Interviewer: The target is a putative bacterial pterin-4-alpha-carbinolamine dehydratase: MATLSEAELQEGLERLAGWQVVEGRLEKTFAFKTYPEGVAFAVKVALLAERTDHHPDSLEVRWGQVRVAYVTHSAGGITRLDLEAAAQVDALV

The starting nanobody, numbered sequentially like the target, is: DVQLQESGGGSVQAGGSLTLSCTASGLTFNSPVMGWYRQAPGKERELIATILINGRTNYKDSVQGRFIITRDNTGDNTKSTVTLQMNRLKPEDTAVYYCNTYSFRTGDNTWGQGTRVTVSS

Designer: Every structure and outcome here comes from computation, and none from experiment.

Interviewer: In the binder's CDR3, Tyr102 packs against the target's Glu11, Gly12 and Arg15 and hydrogen-bonds to Arg80. Evaluate Y102L against the starting design, our reference: better, worse or equivalent?

Designer: A worse binder, by prediction. Leucine still reaches the target's Glu11 and Arg15 but loses Gly12 and the bond to Arg80. It probably lacks both the ring's breadth and the hydroxyl's reach.

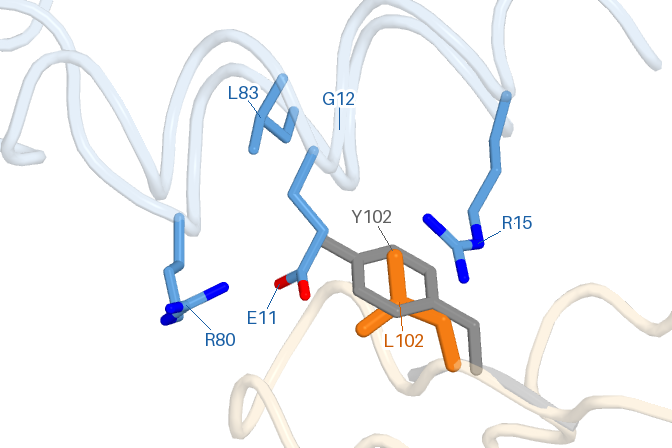
Y102L beside the target's Glu11, Gly12, Arg15 and Arg80, with the old side chain gray, the new one orange and target residues blue. Throughout, dashed lines are the polar contacts of just the one model drawn; a bond that most other predictions lack is treated as absent in the text.

Interviewer: Suppose that same tyrosine takes the swap Y102N. Which way would binding move?

Designer: Sharply downward, most likely; the model finds no reliable binding pose. Asparagine can hydrogen-bond, but is presumably too short and polar to cover the helical surface under the ring.

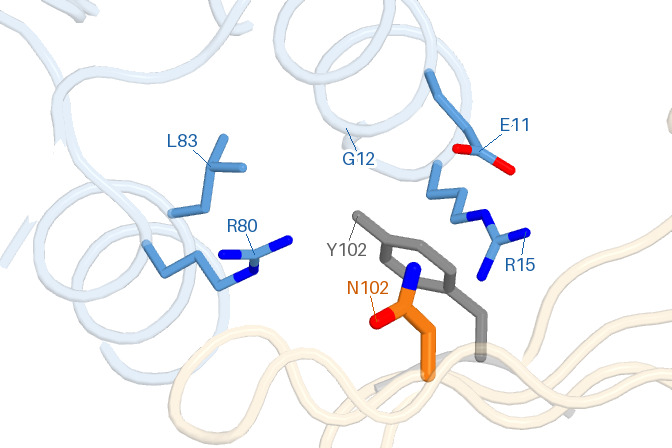
Y102N with the target's Glu11, Gly12, Arg15 and Arg80.

Interviewer: Next door, the binder's Ser103 only grazes the target's Arg80. Is binding preserved with S103Y?

Designer: Preserved and improved in the prediction, so this becomes the reference. Tyr103 makes no lasting target contact, though the binder's Arg56 gains a hydrogen bond to the backbone of the target's Val93. The effect may be indirect, perhaps through loop shape.

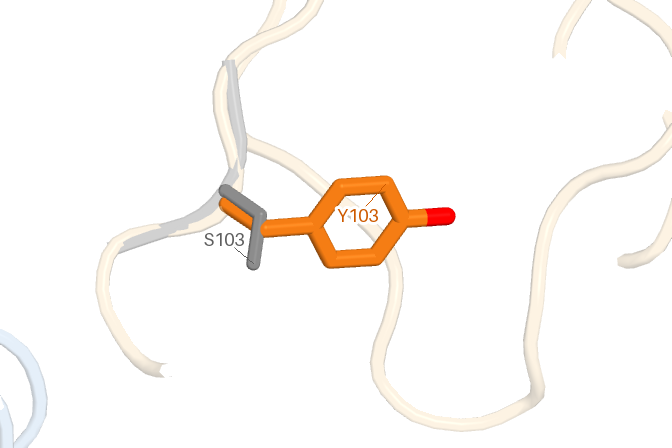
S103Y, with no target residue near enough to draw.

Interviewer: Leu52 in CDR2 rests on the target's Ala91. Is the L52V variant a stronger binder than the reference?

Designer: No, it is predicted to be about equivalent, and leucine stays. The shorter valine loses steady contact, so that touch on the target's Ala91 seems to contribute little here.

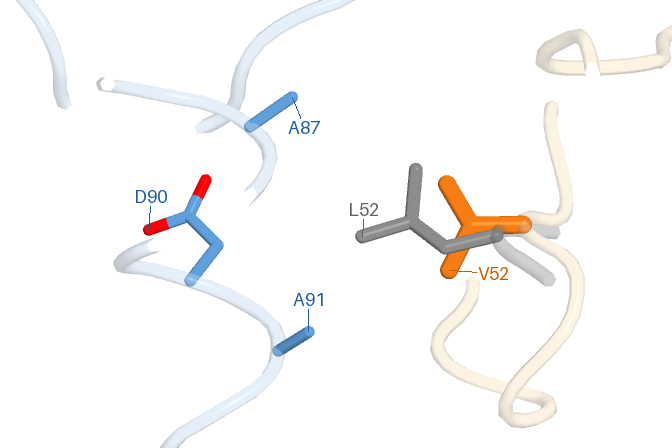
L52V near the target's Ala87, Asp90 and Ala91.

Interviewer: Evaluate T50F/Y102R. Thr50 in CDR2 brushes the target's Arg15, while Tyr102 lies across Glu11, Gly12 and Arg15 and bonds to Arg80.

Designer: A far worse binder by prediction, with no dependable pose. Arginine at 102 would bring positive charge near the target's Arg15 and Arg80, a plausible problem, but the effect of Phe50 cannot be separated out.

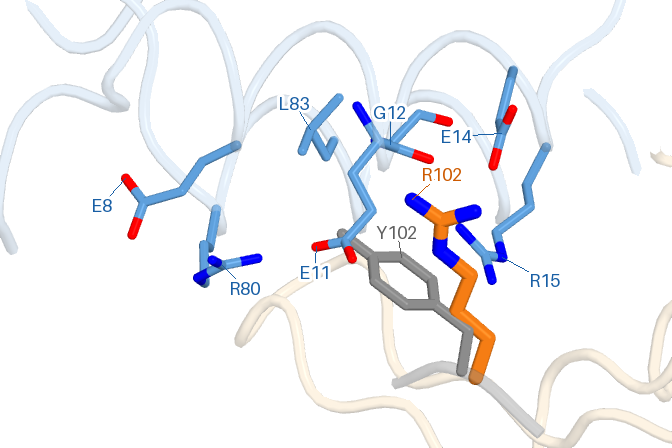
Y102R laid onto the reference pose, near the target's Glu11, Gly12, Arg15 and Arg80.

Interviewer: Thr106 in CDR3 makes only marginal contact with the target's Arg80. If the reference acquires T106E, where does binding go?

Designer: Downward, most likely. Despite its opposite charge, glutamate forms no salt bridge with the target's Arg80 and remains peripheral. The binder's Arg56 loses a hydrogen bond to the backbone of the target's Asp90, but the local contacts don't explain the decline.

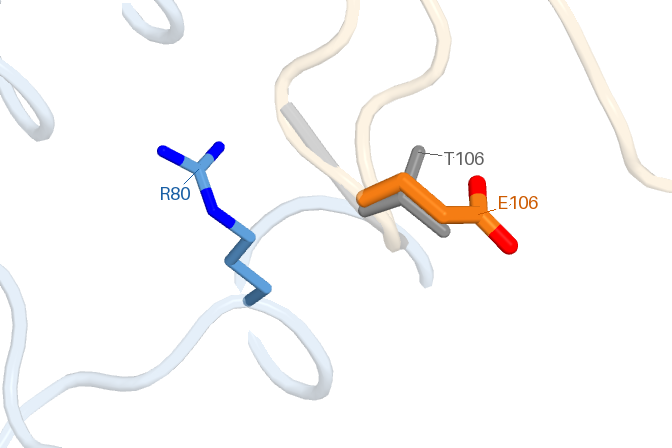
T106E beside the target's Arg80.

Interviewer: Asn54 in CDR2 packs on the target's Ala91 and hydrogen-bonds to its backbone. Does binding survive changing both it and Tyr102, in N54S/Y102W?

Designer: No, it is predicted to fall steeply. Both residues keep their packing, but the hydrogen bonds to the target's Ala91 and Arg80 disappear. The binder's Tyr37 loses its bond to the target's Glu14, and the binder's Arg56 loses both backbone bonds and sits near the target's like-charged Lys28. Packing alone seems insufficient, though either swap could be responsible.

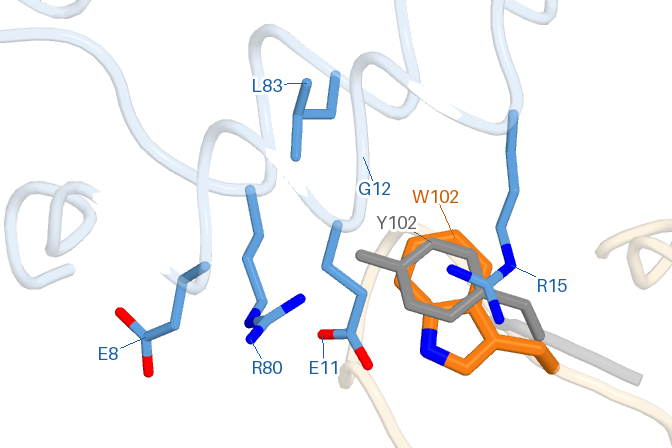
Y102W among the target's Glu11, Gly12, Arg15 and Arg80.

Interviewer: Asn100 in CDR3 hydrogen-bonds to the target's Arg15. Does N100S bind more strongly than the reference?

Designer: No, it is modelled as weaker. Serine appears too short to reach that arginine. The binder's Asn58 gains a bond to the backbone of the target's Glu14, but the binder's Tyr37 and Asn54 lose theirs to Glu14 and Ala91.

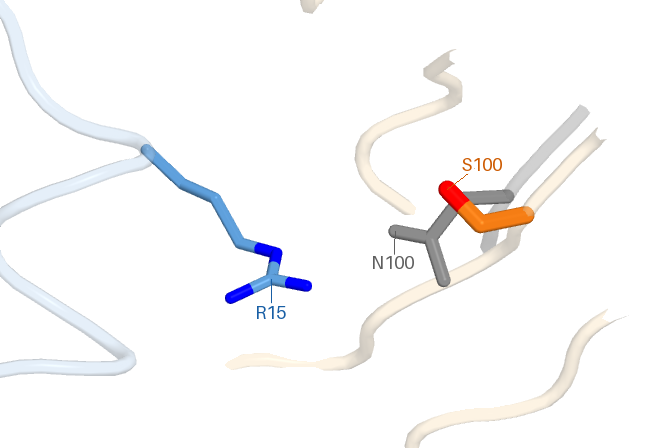
N100S beside the target's Arg15.

Interviewer: In CDR3, Phe104 nestles among the target's Gly12, Arg15, Leu16, Leu83, Glu84 and Ala87. Arg105 packs on the target's Leu81 and Glu84, forming a salt bridge with the latter. How do you rate F104L/R105K?

Designer: A worse binder, as computed. Leu104 packs only on the target's Leu83, with a backbone hydrogen bond to Arg80. Lys105 touches the target's Glu84 without the salt bridge, and the binder's Asn54 loses its bond. An underfilled pocket and the lost charge pair could both contribute.

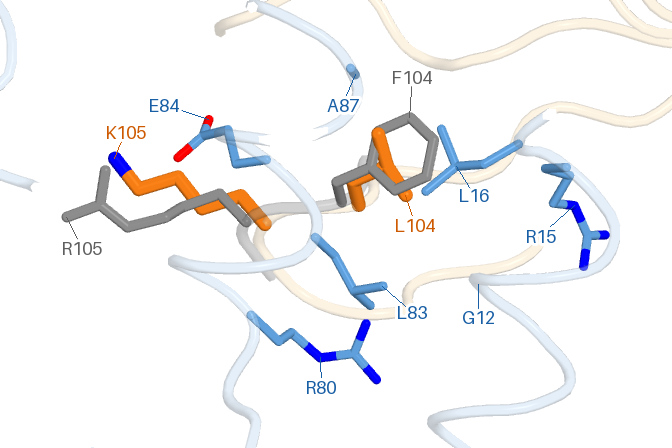
F104L/R105K with the target's Arg15, Leu16, Arg80, Leu83, Glu84 and Ala87.

Interviewer: Imagine Y102S/R105L, changing the tyrosine that bonds to the target's Arg80 and the arginine paired with its Glu84. Which direction?

Designer: Far downward, most likely, and no convincing pose emerges. Serine cannot cover what a ring covers, and leucine cannot form a salt bridge, so the loop probably loses two holds at once.

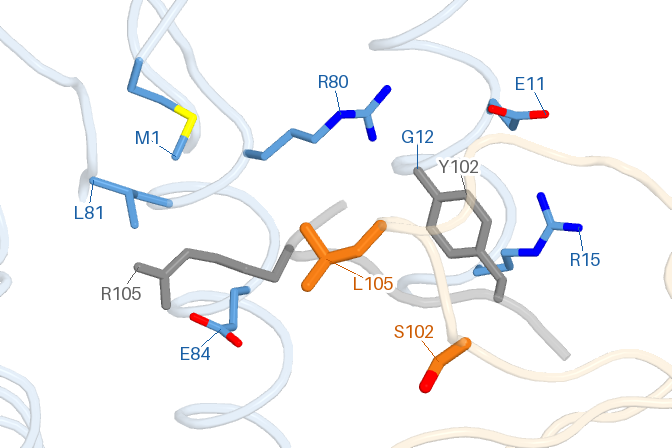
Y102S/R105L laid onto the reference pose, near the target's Glu11, Arg15, Arg80, Leu81 and Glu84.

Interviewer: Asn109 in CDR3 hydrogen-bonds to the target's Glu11 and Arg15, and Asn54 to the backbone of its Ala91. Is binding preserved with N54G/N109H?

Designer: No, the prediction has it reduced. Gly54 hardly meets the target's Ala91, while His109 bonds to and packs on Glu11 but lets go of Arg15. The binder's Tyr37 and Arg56 also lose hydrogen bonds, though its Phe104 gains one. The net loss of polar contacts may explain it, without singling out either swap.

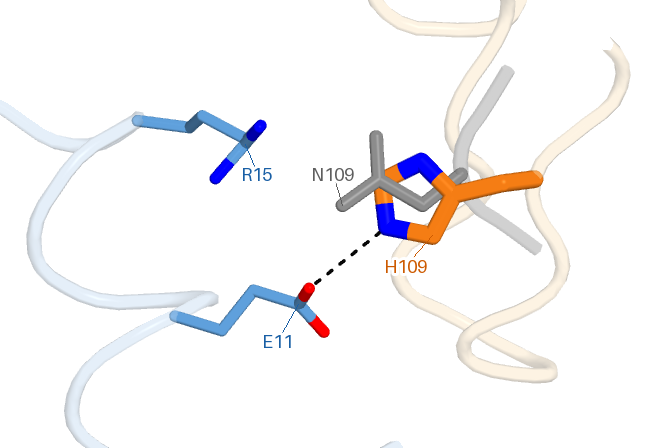
N109H with the target's Glu11 and Arg15.

Interviewer: Take the binder's Tyr102 and Arg105 again, partners of the target's Arg80 and Glu84. Is Y102W/R105D stronger than the reference?

Designer: No, it is expected to be much weaker. Trp102 keeps the packing and bonds to the target's Glu11 instead of Arg80. Asp105 puts negative charge beside the target's Glu84, plausibly turning attraction into repulsion. Several hydrogen bonds elsewhere go too, and the blame cannot be divided.

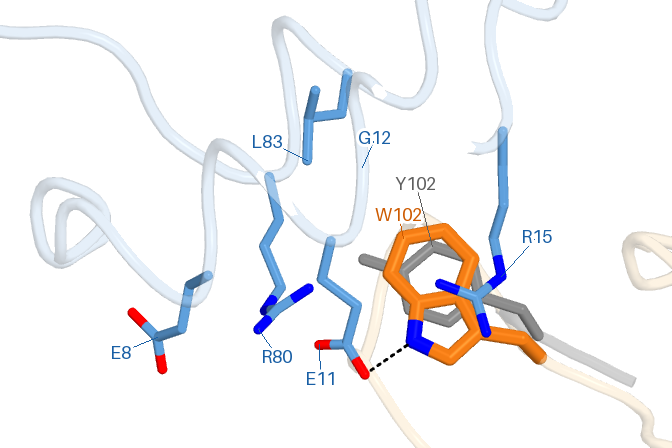
Y102W with the target's Glu11, Gly12, Arg15 and Arg80.

Interviewer: Evaluate F29S/T50Y. Phe29 in CDR1 has no steady hold on the target, and Thr50 just skims the target's Arg15.

Designer: A better binder by prediction, and the new reference. Tyr50 packs on the target's Arg15 and hydrogen-bonds to the backbone of Arg15 and Ala17. The binder's Leu52 gains packing on the target's Asp90, and its Phe104 a backbone bond to Arg80. Ser29 makes no stable contact, so tyrosine's longer reach is the likelier cause, though the swaps come together.

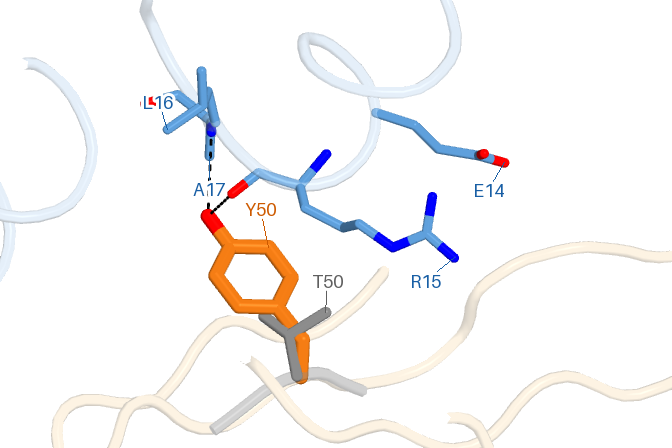
T50Y beside the target's Glu14, Arg15, Leu16 and Ala17.

Interviewer: With the binder's Tyr50 bonded to that backbone and its Arg105 paired with the target's Glu84, which way would Y50F/R105N move binding?

Designer: Downward, most likely. Phe50 packs on the target's Arg15 and Leu16 but has no hydroxyl for the backbone bonds. Asn105 only grazes the target's Arg80 and Glu84. Either missing polar interaction could account for the drop.

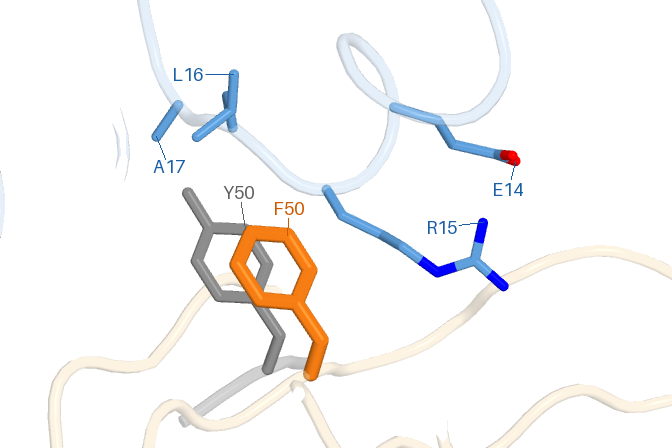
Y50F beside the target's Glu14, Arg15, Leu16 and Ala17.

Interviewer: The binder's Phe104 sits in the pocket lined by the target's Leu16, Leu83 and Ala87. Is binding preserved with F104H?

Designer: No, predicted binding is greatly reduced, with no trustworthy pose. Histidine is aromatic too, but smaller and more polar, which probably suits this largely nonpolar pocket poorly.

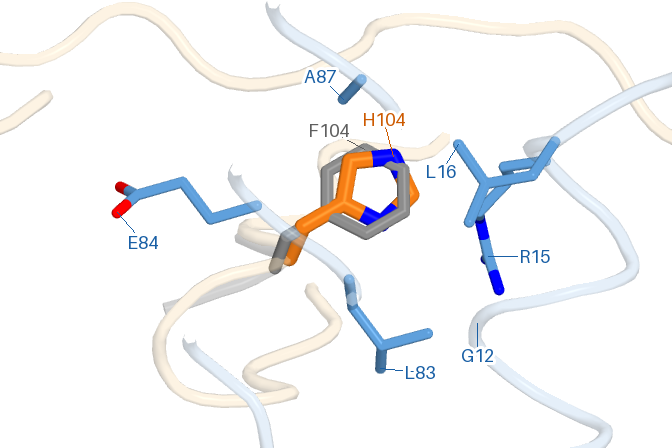
F104H laid onto the reference pose, among the target's Gly12, Arg15, Leu16, Leu83, Glu84 and Ala87.

Interviewer: Arg56 in CDR2 now packs on the target's Val93. Is the R56I variant stronger?

Designer: No, about equivalent in the model, so the reference is unchanged. Isoleucine only lightly touches the target's Asp90 and Val93, suggesting that the arginine's charge is dispensable here.

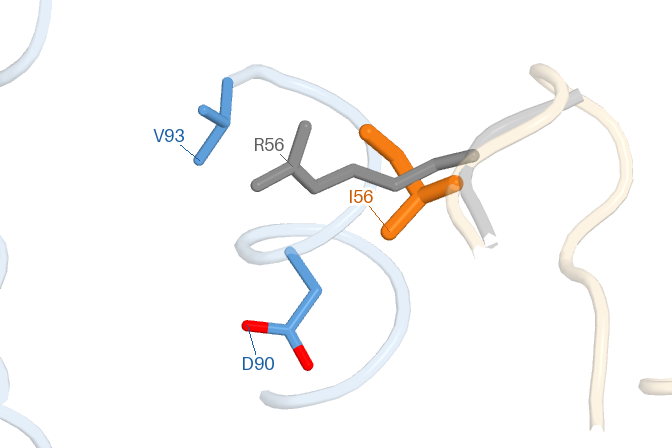
R56I near the target's Asp90 and Val93.

Interviewer: Evaluate R56L/T57A, which changes that same arginine and the neighbouring Thr57, a residue with no steady target contact.

Designer: A better binder, as predicted, and it becomes the reference. Leu56 packs on the target's Asp90, Ala57 stays out of contact, and the binder's Asn58 gains packing on the target's Ala17. Removing the charge did not help with isoleucine, so leucine's shape, a loop adjustment from alanine, or both may be responsible.

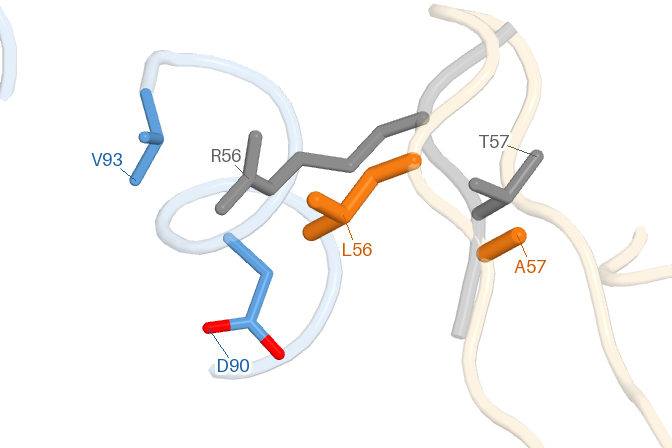
R56L/T57A near the target's Asp90 and Val93.

Interviewer: Asn30 in CDR1 brushes the target's Glu84, and Asn54 still bonds to the backbone of its Ala91. Where would N30F/N54H take binding?

Designer: Downward, most likely. Phe30 remains marginal, and His54 loses the bond and scarcely reaches the target's Ala91. The binder's Leu52 and Asn58 lose packing on the target's Asp90 and Ala17. CDR2 may be seated less well, though neither swap is isolated.

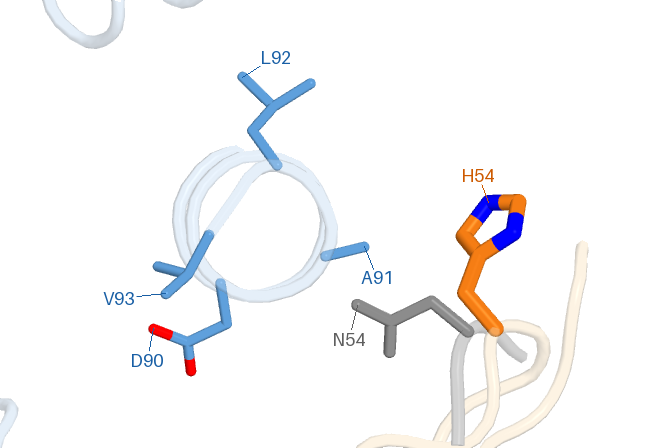
N54H near the target's Asp90, Ala91, Leu92 and Val93.

Interviewer: Which design comes out best overall?

Designer: The one carrying F29S/T50Y/R56L/T57A/S103Y, with a confidently modelled interface and far better predicted binding than the start: DVQLQESGGGSVQAGGSLTLSCTASGLTSNSPVMGWYRQAPGKERELIAYILINGLANYKDSVQGRFIITRDNTGDNTKSTVTLQMNRLKPEDTAVYYCNTYYFRTGDNTWGQGTRVTVSS

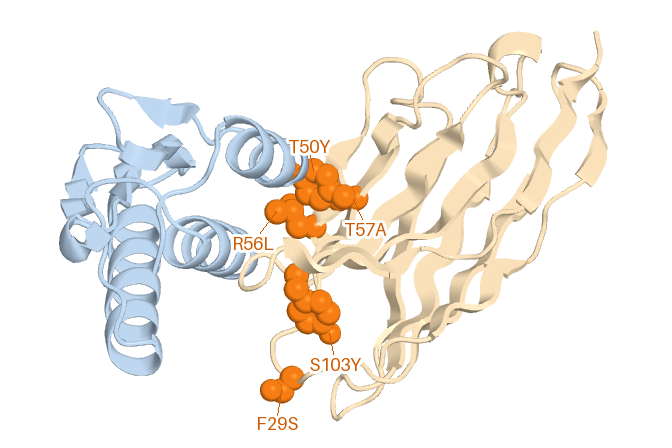
The final complex, with the target pale blue, the binder pale orange and the changed side chains as orange spheres.

Interviewer: What does this target want from a binder?

Designer: The predictions favor two aromatic anchors in CDR3. Phenylalanine at 104 fills the pocket by the target's Leu16, Leu83 and Ala87, and tyrosine at 102 covers Glu11, Gly12 and Arg15 while bonding to Arg80. The target's Arg15 is the hub, hydrogen-bonded by the binder's Tyr37, Asn100 and Asn109, and Arg105 supplies the salt bridge to the target's Glu84.

In CDR2, they favor tyrosine at 50 for the backbone of the target's Arg15 and Ala17, asparagine at 54 for the backbone of Ala91, and leucine at 56 against Asp90, alongside Ala57. Those preferences, like the ones at 105 and 109, rest on paired swaps. Tyrosine at 103 helps without steady contact, while 52 and 56 each tolerate a change.

They argue against replacing Tyr102, putting a smaller or more polar residue at 104, shortening Asn100, and placing an acid at 106 or, probably, at 105. Above all, they discourage giving up a well-placed hydrogen bond or salt bridge for packing alone.